The target is a bacterial sulfurtransferase of the TusA family.

Target sequence: MSAPDRPGVTRRLDTRGSYCPRPVIDTDKAMRELAAGEVLEVLADDIGVKLDLPAWCRAHRQRLLAVEEEGRLIRVLIMKVGDSP

Starting nanobody, numbered sequentially along the chain: EVQLVESGGGLVQPGGSLRLSCVGSGRSFSSYSTGWYRQAPGQEPEFLARIYPSGETYYADSVKGRFTISRDLAKSTVYLQMDYLKPEDTAVYYCNAFNFGTVEDAWGQGTQVTVSS

Structure prediction before any mutation:
Amino acid sequence: MSAPDRPGVTRRLDTRGSYCPRPVIDTDKAMRELAAGEVLEVLADDIGVKLDLPAWCRAHRQRLLAVEEEGRLIRVLIMKVGDSP
Amino acid sequence: EVQLVESGGGLVQPGGSLRLSCVGSGRSFSSYSTGWYRQAPGQEPEFLARIYPSGETYYADSVKGRFTISRDLAKSTVYLQMDYLKPEDTAVYYCNAFNFGTVEDAWGQGTQVTVSS
Repeated sequence: MSAPDRPGVTRRLDTRGSYCPRPVIDTDKAMRELAAGEVLEVLADDIGVKLDLPAWCRAHRQRLLAVEEEGRLIRVLIMKVGDSP
Repeated sequence: EVQLVESGGGLVQPGGSLRLSCVGSGRSFSSYSTGWYRQAPGQEPEFLARIYPSGETYYADSVKGRFTISRDLAKSTVYLQMDYLKPEDTAVYYCNAFNFGTVEDAWGQGTQVTVSS
């Protein structure tokens, strides 16, 4: 079952079926491709992502908008911050 | 670069305990999060626990209350204390280190845990 689209999302990255560190590596790559103000939705089913992506956001000073769970699905929303250093 | 070596695996009876060690080498081990995964034959890898650079910990529901992750930064070691072991805990246990800033990881070679009567 596909997760429903969320309004305001610029890009969706589906990492279901993978585990640490792949979801974080792929998030890092996708975020580099976004412009300031754009929002990445990350879909995951590795439970560790609930702490991994917030940790990545802190390390890269990106804005974590939401971490949501629905069954096995974990949905993380991250906004690209335009002032990158 | 970080290199990891797991140890502490072995054969234990149901209800028993083991403590696994993950010893890291290399600079800045304290900057890495360290997690434990396990994999039984024919199954996908399963996340167990992770300790973050802040000291915050997180556990999979399947092991919460039975497993405890901890660290000794002076020894560059992360531990997994496993209590009340069951036959379904039989697997190869792997540690993983990950630096969220540099997006670098390392995995150990694994240590076998076998729980049987």

All structures and effects on binding described here are inferred by computation, not measured.

The first round makes Y58L in the starting design, which serves as the initial reference. This CDR2 tyrosine lies against target I47 and L51 and hydrogen-bonds to K50. The predicted effect is neutral, and the mutation is not kept. Leucine retains the hydrophobic contacts and adds target G48, which may offset the lost hydrogen bond.

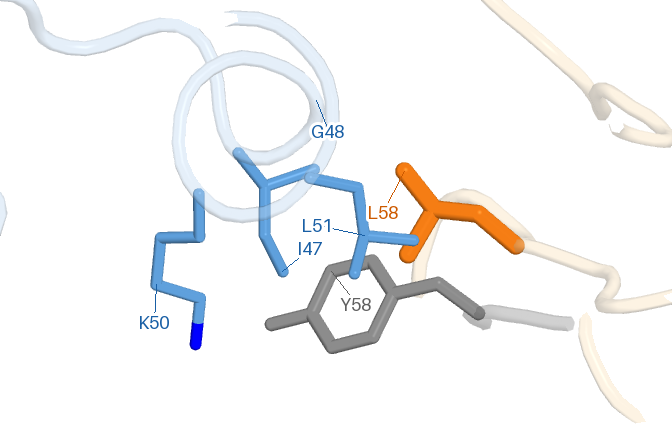
Y58L beside target I47, G48, K50 and L51, with the old side chain gray, the new one orange and target residues blue. In every panel, a dashed line is a polar contact in that particular model; the description keeps to bonds found in a majority of the models.

Round 2, E56G/F98W/G101S, alters a glutamate resting on target L51, a phenylalanine against P21 and V24, and a glycine whose backbone bonds to H60. The variant scores far below the reference. It cannot be placed reliably on the target, so crowding by the larger tryptophan is only a conjecture.

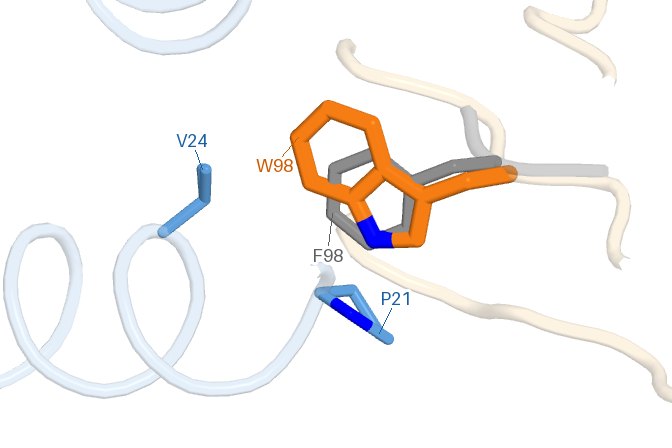
F98W with target P21 and V24.

In round 3, F100K/G101L/D105L changes CDR3. Binder F100 sits among target V24, D52, A55 and W56, the backbones of F100 and G101 bond to target H60, and D105 touches target P21. The predicted effect is strongly negative. No dependable complex emerges, possibly because a charged lysine is costly to bury in a largely nonpolar site.

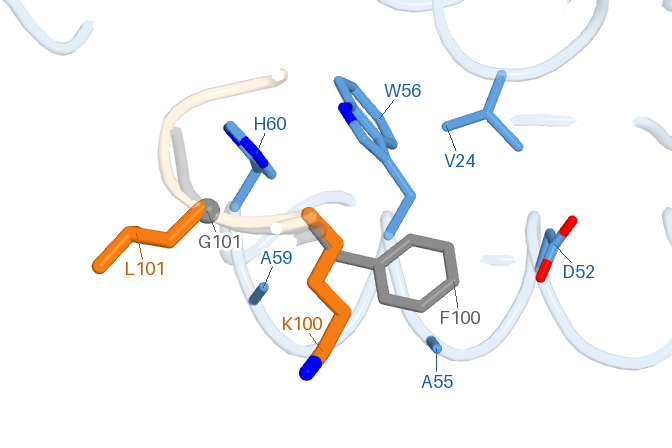
F100K/G101L with target V24, D52, A55, W56 and H60.

Round 4 tests Y52H/Y58K/F100M. Binder Y52 contacts target L51 and hydrogen-bonds to D52, while Y58 bonds to target K50 and F100 occupies the site by V24 and W56. The variant is inferior by the score. Histidine preserves the contacts of Y52, but methionine loses target V24 and lysine brings a positive charge close to target K50. Either poorer packing or repulsion could contribute.

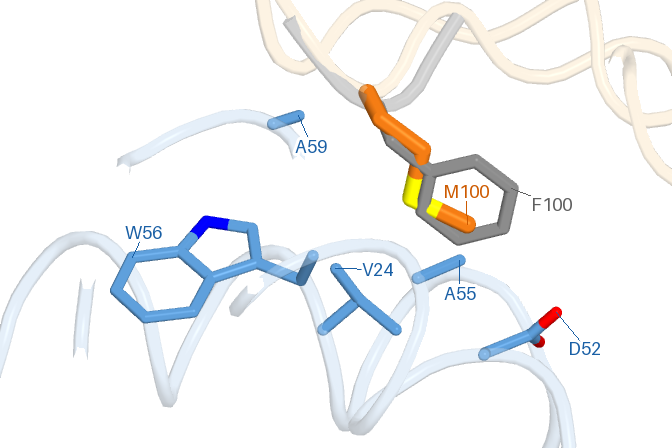
F100M among target V24, D52, A55 and W56.

V103L, in round 5, lengthens a CDR3 side chain that touches target I25 and D28. It scores level with the reference and is set aside. Leucine keeps only D28, and the binder's P45, F47 and Y58 lose interactions with target Y19, I47 and K50, respectively. The contacts do not explain why these losses are tolerated.

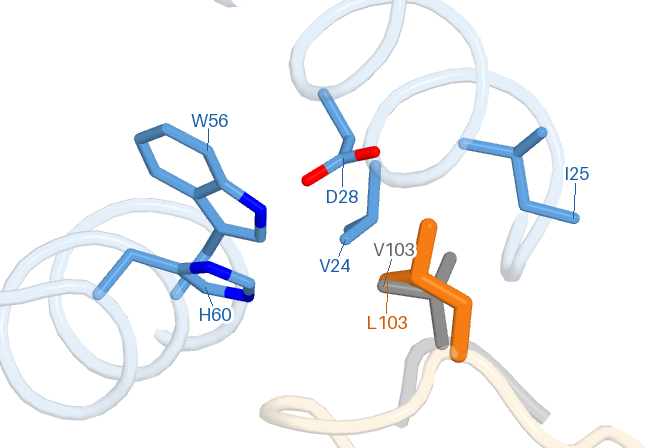
V103L near target V24, I25 and D28.

Round 6, Y52L/F100I/D105F, replaces the tyrosine bonded to target D52, the ring between V24 and W56, and the aspartate on P21. By the model, this variant is less likely to bind. Binder L52 makes only glancing contact, and I100 no longer reaches target V24 or D52. Binder F105 adds target I25, apparently too little to compensate.

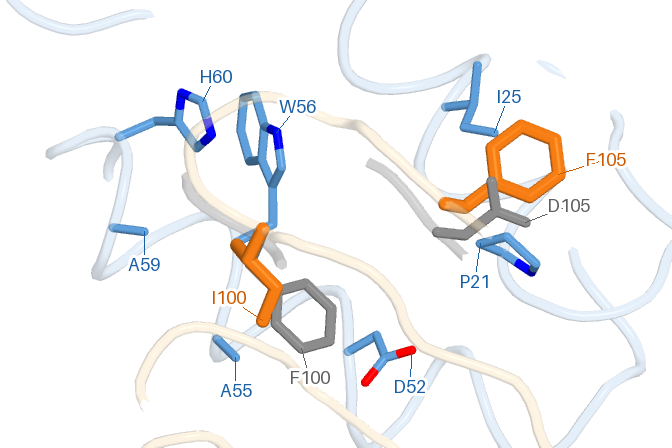
F100I/D105F with target P21, I25, A55 and W56.

Y52F/F98L/G101V follows in round 7, at positions that engage target L51 and D52, P21 and V24, and H60, respectively. The predicted effect is negative. Lacking a hydroxyl, binder F52 cannot bond to target D52, while L98 keeps only target V24 and V101 loses the backbone bond to H60. The missing hydrogen bonds are a plausible cause, though no mutation is isolated.

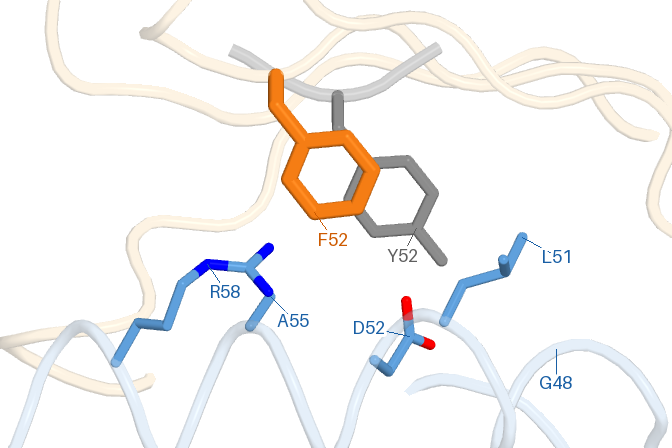
Y52F beside target L51, D52 and A55.

Round 8 introduces F100Y/G101E/V103F into the CDR3 stretch that covers target V24, I25, D28 and W56 and bonds to H60. It scores below the reference. Tyrosine gains a hydrogen bond to target D52 and F103 reaches target W56, but E101 gives up the H60 bond and binder Y37 leaves target Y19. These losses may outweigh the gains.

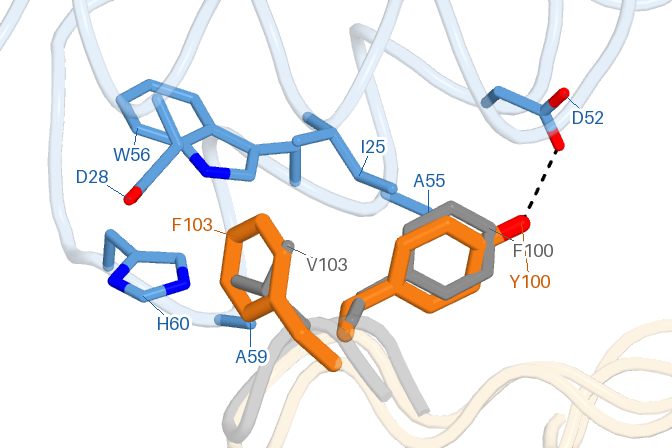
F100Y/V103F with target I25, D28, D52 and W56.

In round 9, F100H alone changes the ring lying against target V24, D52, A55 and W56. The result is inferior by the score. Histidine hydrogen-bonds to D52 but loses V24, suggesting that nonpolar packing is worth more here than an added polar interaction.

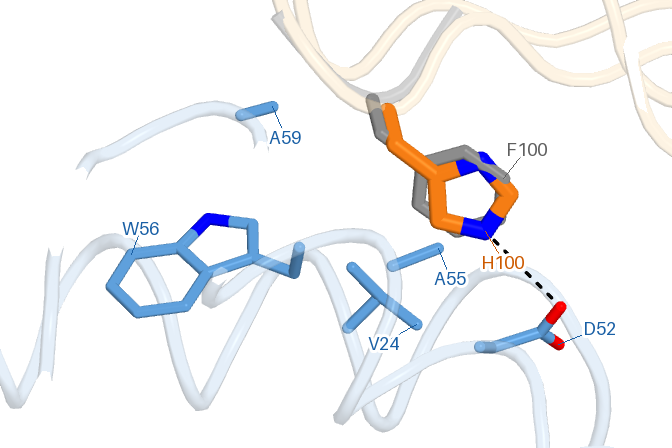
F100H among target V24, D52, A55 and W56.

Round 10 combines E56T/Y58L/F98L. Binder E56 and Y58 both lean on target L51, Y58 also meets I47 and K50, and F98 covers target P21 and V24. The predicted effect is positive, and the variant becomes the reference. T56 only grazes the target, L58 contacts target G48 and L51, and L98 contacts C20 and V24. Binder Y52 also gains a bond to the G48 backbone, and V103 reaches target V24. Smaller side chains may let the surfaces settle closer, but the credit cannot be divided, and Y58L alone was neutral.

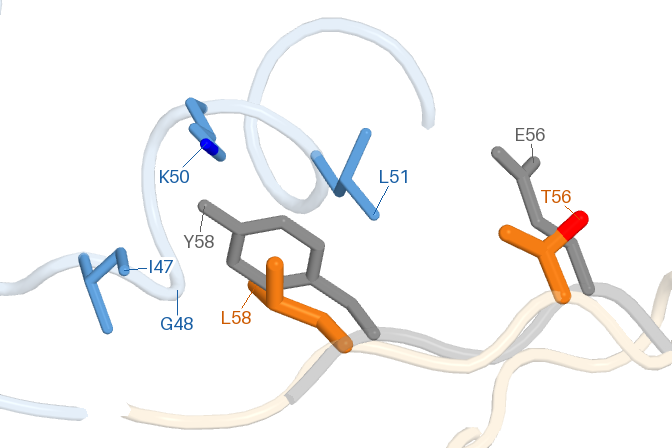
Y58L/E56T beside target I47, G48, K50 and L51.

On this background, round 11 makes F100Y/G101E/D105I, where the old residues meet the target's V24 and W56 site, H60 and P21. The model rates the variant less likely to bind. The H60 bonds and P21 contact survive, but tyrosine bonds to target D52 while losing V24, and binder Y37 disengages from target C20 and D46. A polar group at position 100 may again be a poor exchange.

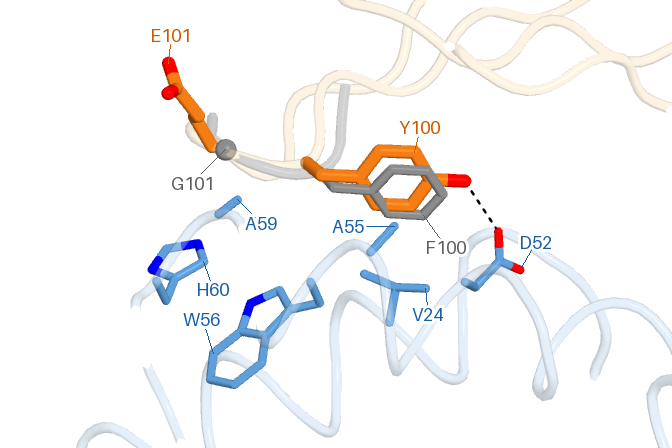
F100Y/G101E with target V24, D52, W56 and H60.

Round 12, L58D/F100E/G101W, replaces the leucine on target G48 and L51, the phenylalanine by V24 and D52, and the glycine bonded to H60. The variant is far inferior by the score. Its placement is uncertain, but acids should suit these hydrophobic contacts poorly, and E100 could be repelled by target D52.

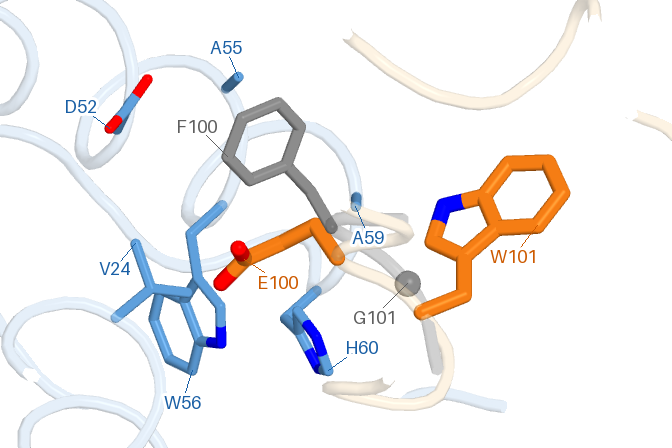
F100E/G101W laid onto the earlier design's pose, with target V24, D52, W56 and H60.

L58E/L98Y/G101S, in round 13, changes the residues facing target G48 and L51, C20 and V24, and H60. Binding is much less likely, by the model. With no trustworthy structure to inspect, a charge beside target L51 and a bulky polar ring at binder position 98 remain only candidate causes.

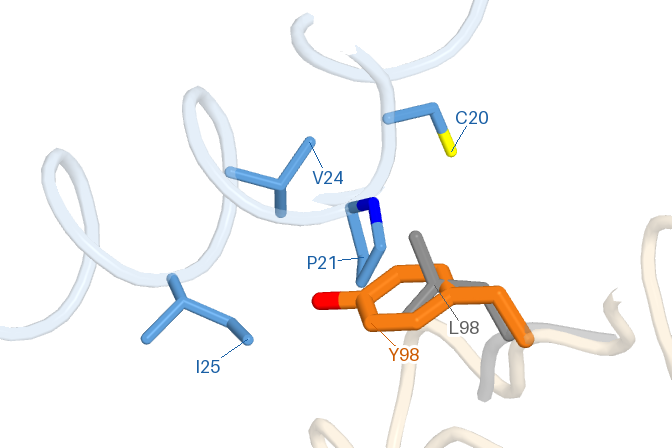
L98Y near target C20, P21, V24 and I25.

Round 14 returns to V103L, with the valine now touching target V24, I25 and D28. The variant scores above the reference and replaces it. Leucine contacts only D28, while binder L58 gains target I47. The local contacts do not explain the gain, but the contrast with round 5 suggests that this mutation depends on those adopted in round 10.

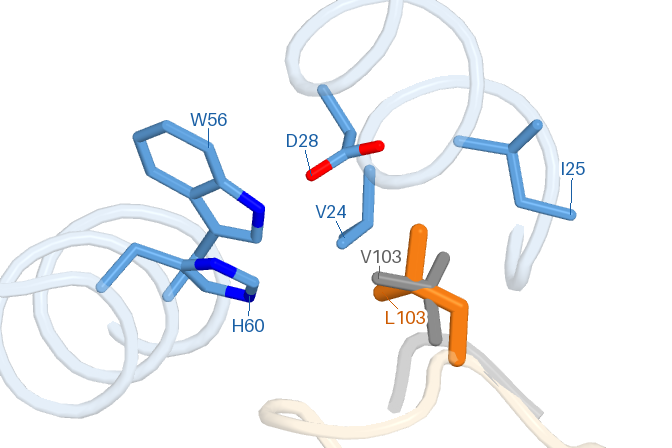
V103L with target V24, I25, D28 and W56.

Round 15 tests Y52P/T57I/D105L. Binder Y52 bonds to target D52 and the G48 backbone, T57 brushes target L51, and D105 rests on P21. The predicted effect is large and negative. Proline can form neither hydrogen bond and may distort CDR2. New contacts from binder S33 and R50 to target D52, and from L105 to target I25, evidently do not make up the difference.

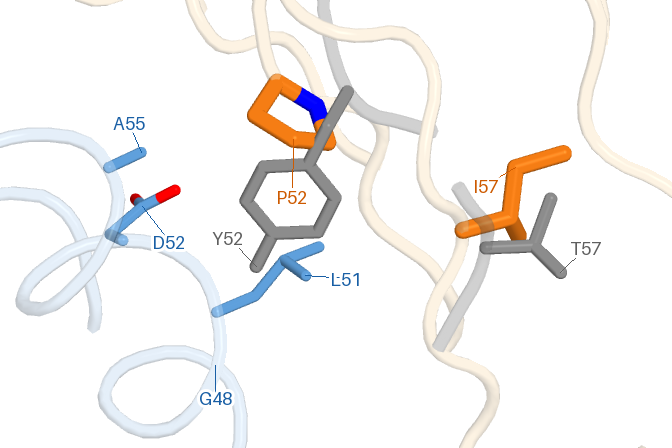
Y52P/T57I beside target G48, L51 and D52.

In round 16, N96R/L98V/F100A alters CDR3 residues that together cover target C20, P21, V24, D52 and A55. It scores far below the reference. The model finds no convincing arrangement, perhaps because valine and alanine leave hydrophobic surface uncovered while arginine needs more room than asparagine.

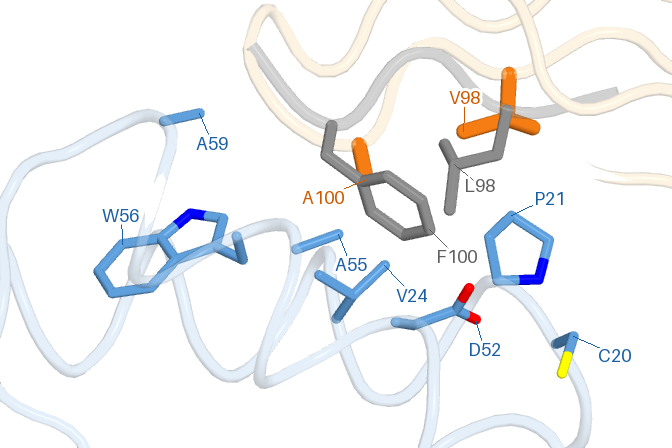
F100A/L98V with target C20, P21, V24, D52 and A55.

Round 17 makes S33A/Y52H/F100L. Binder S33, in CDR1, has no consistent partner, Y52 bonds to target G48 and D52, and F100 now touches target V24, D52 and A55 but not W56. The variant is superior by the score and becomes the reference. Alanine lies at the edge of target D52, histidine keeps the D52 bond, and leucine reaches W56 without giving up V24. Binder W107 also gains target C20. A branched hydrophobe at position 100 may fit better, although this round cannot separate the mutations.

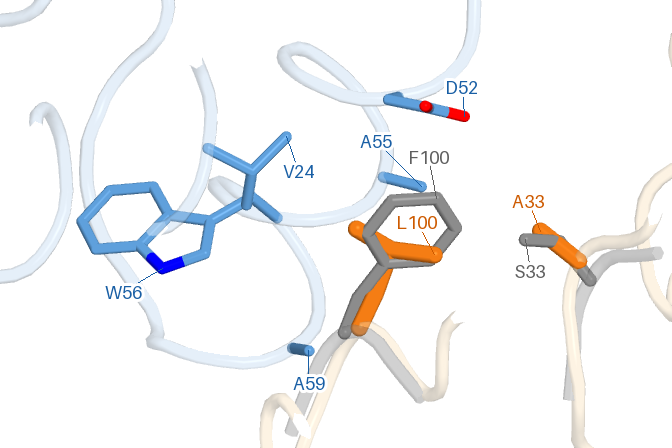
F100L/S33A with target V24, D52, A55 and W56.

Round 18 makes the single reversion L100F, at the leucine touching target V24, D52, A55 and W56. The predicted effect is negative. Phenylalanine misses W56, binder G101 loses its bond to target H60, and binder W107 leaves target C20. This isolates a preference for leucine in this background, probably because its shape lets the surrounding loop seat well.

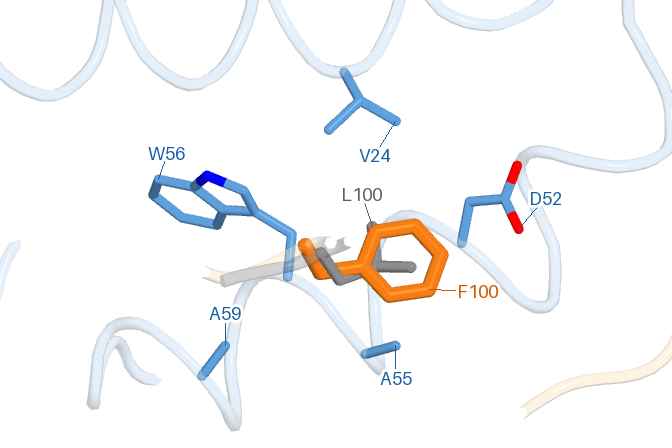
L100F among target V24, D52, A55 and W56.

H52N/T56L/G101W, in round 19, replaces the histidine bonded to target D52, the threonine now on L51 and the glycine bonded to H60. The variant scores below the reference. Asparagine loses the D52 bond, L56 scarcely meets target L51, and tryptophan bonds to the target's A59 backbone instead of H60. Binder L100 also loses target V24, D52 and W56, suggesting that the loop is displaced.

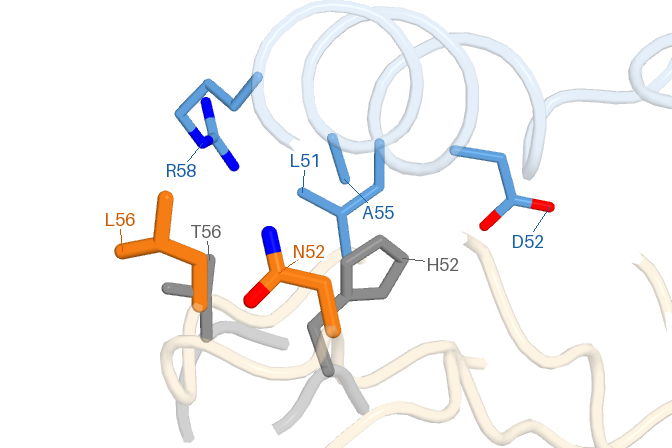
H52N/T56L beside target L51, D52, A55 and R58.

The best design is therefore that of round 17, which carries S33A/Y52H/E56T/Y58L/F98L/F100L/V103L. It scores far above the starting nanobody, and its interface is predicted with confidence.

Final sequence: EVQLVESGGGLVQPGGSLRLSCVGSGRSFSSYATGWYRQAPGQEPEFLARIHPSGTTLYADSVKGRFTISRDLAKSTVYLQMDYLKPEDTAVYYCNALNLGTLEDAWGQGTQVTVSS

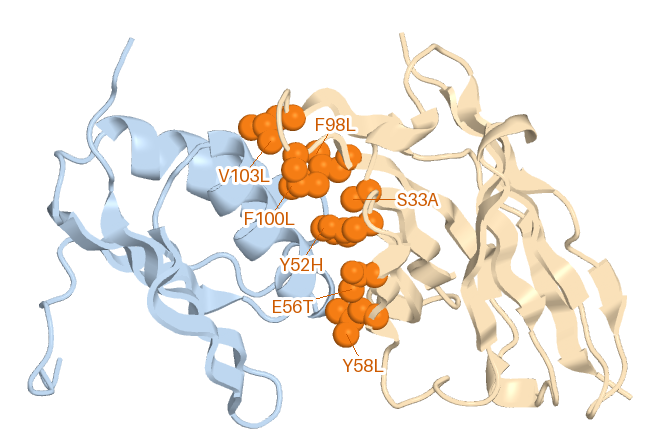
The final complex, with the target pale blue, the binder pale orange and side chains that differ from the start as orange spheres.

The predictions favor a binder that covers this target's helices with medium-sized hydrophobic side chains. At binder position 100, leucine spans target V24, D52, A55 and W56. Leucine also suits position 98, over target C20, P21 and V24, and position 58, over I47 and L51, although these two were adopted as part of a group. At position 103, its benefit depends on the background.

Around this packing, the favored designs keep a hydrogen-bonding histidine or tyrosine at binder position 52, directed at target D52, which also forms a salt bridge with binder R50 in the final model. They keep glycine at 101, with the backbone of positions 100 and 101 bonded to target H60. The framework contributes too: binder Y37, P45 and W107 gather around target Y19 and C20, Y37 bonds to target D46, and F47 covers target I47 and G48.

The predictions disfavor polar, charged or very small residues at binder position 100, charges at 58, tryptophan or tyrosine at 98, loss of the hydrogen bond at 52, and replacement of G101. Most of these warnings come from combined mutations and are correspondingly tentative. Overall, the model appears to reward a close nonpolar fit that preserves the bonds to target D52 and H60 more than it rewards added bulk or new polar contacts.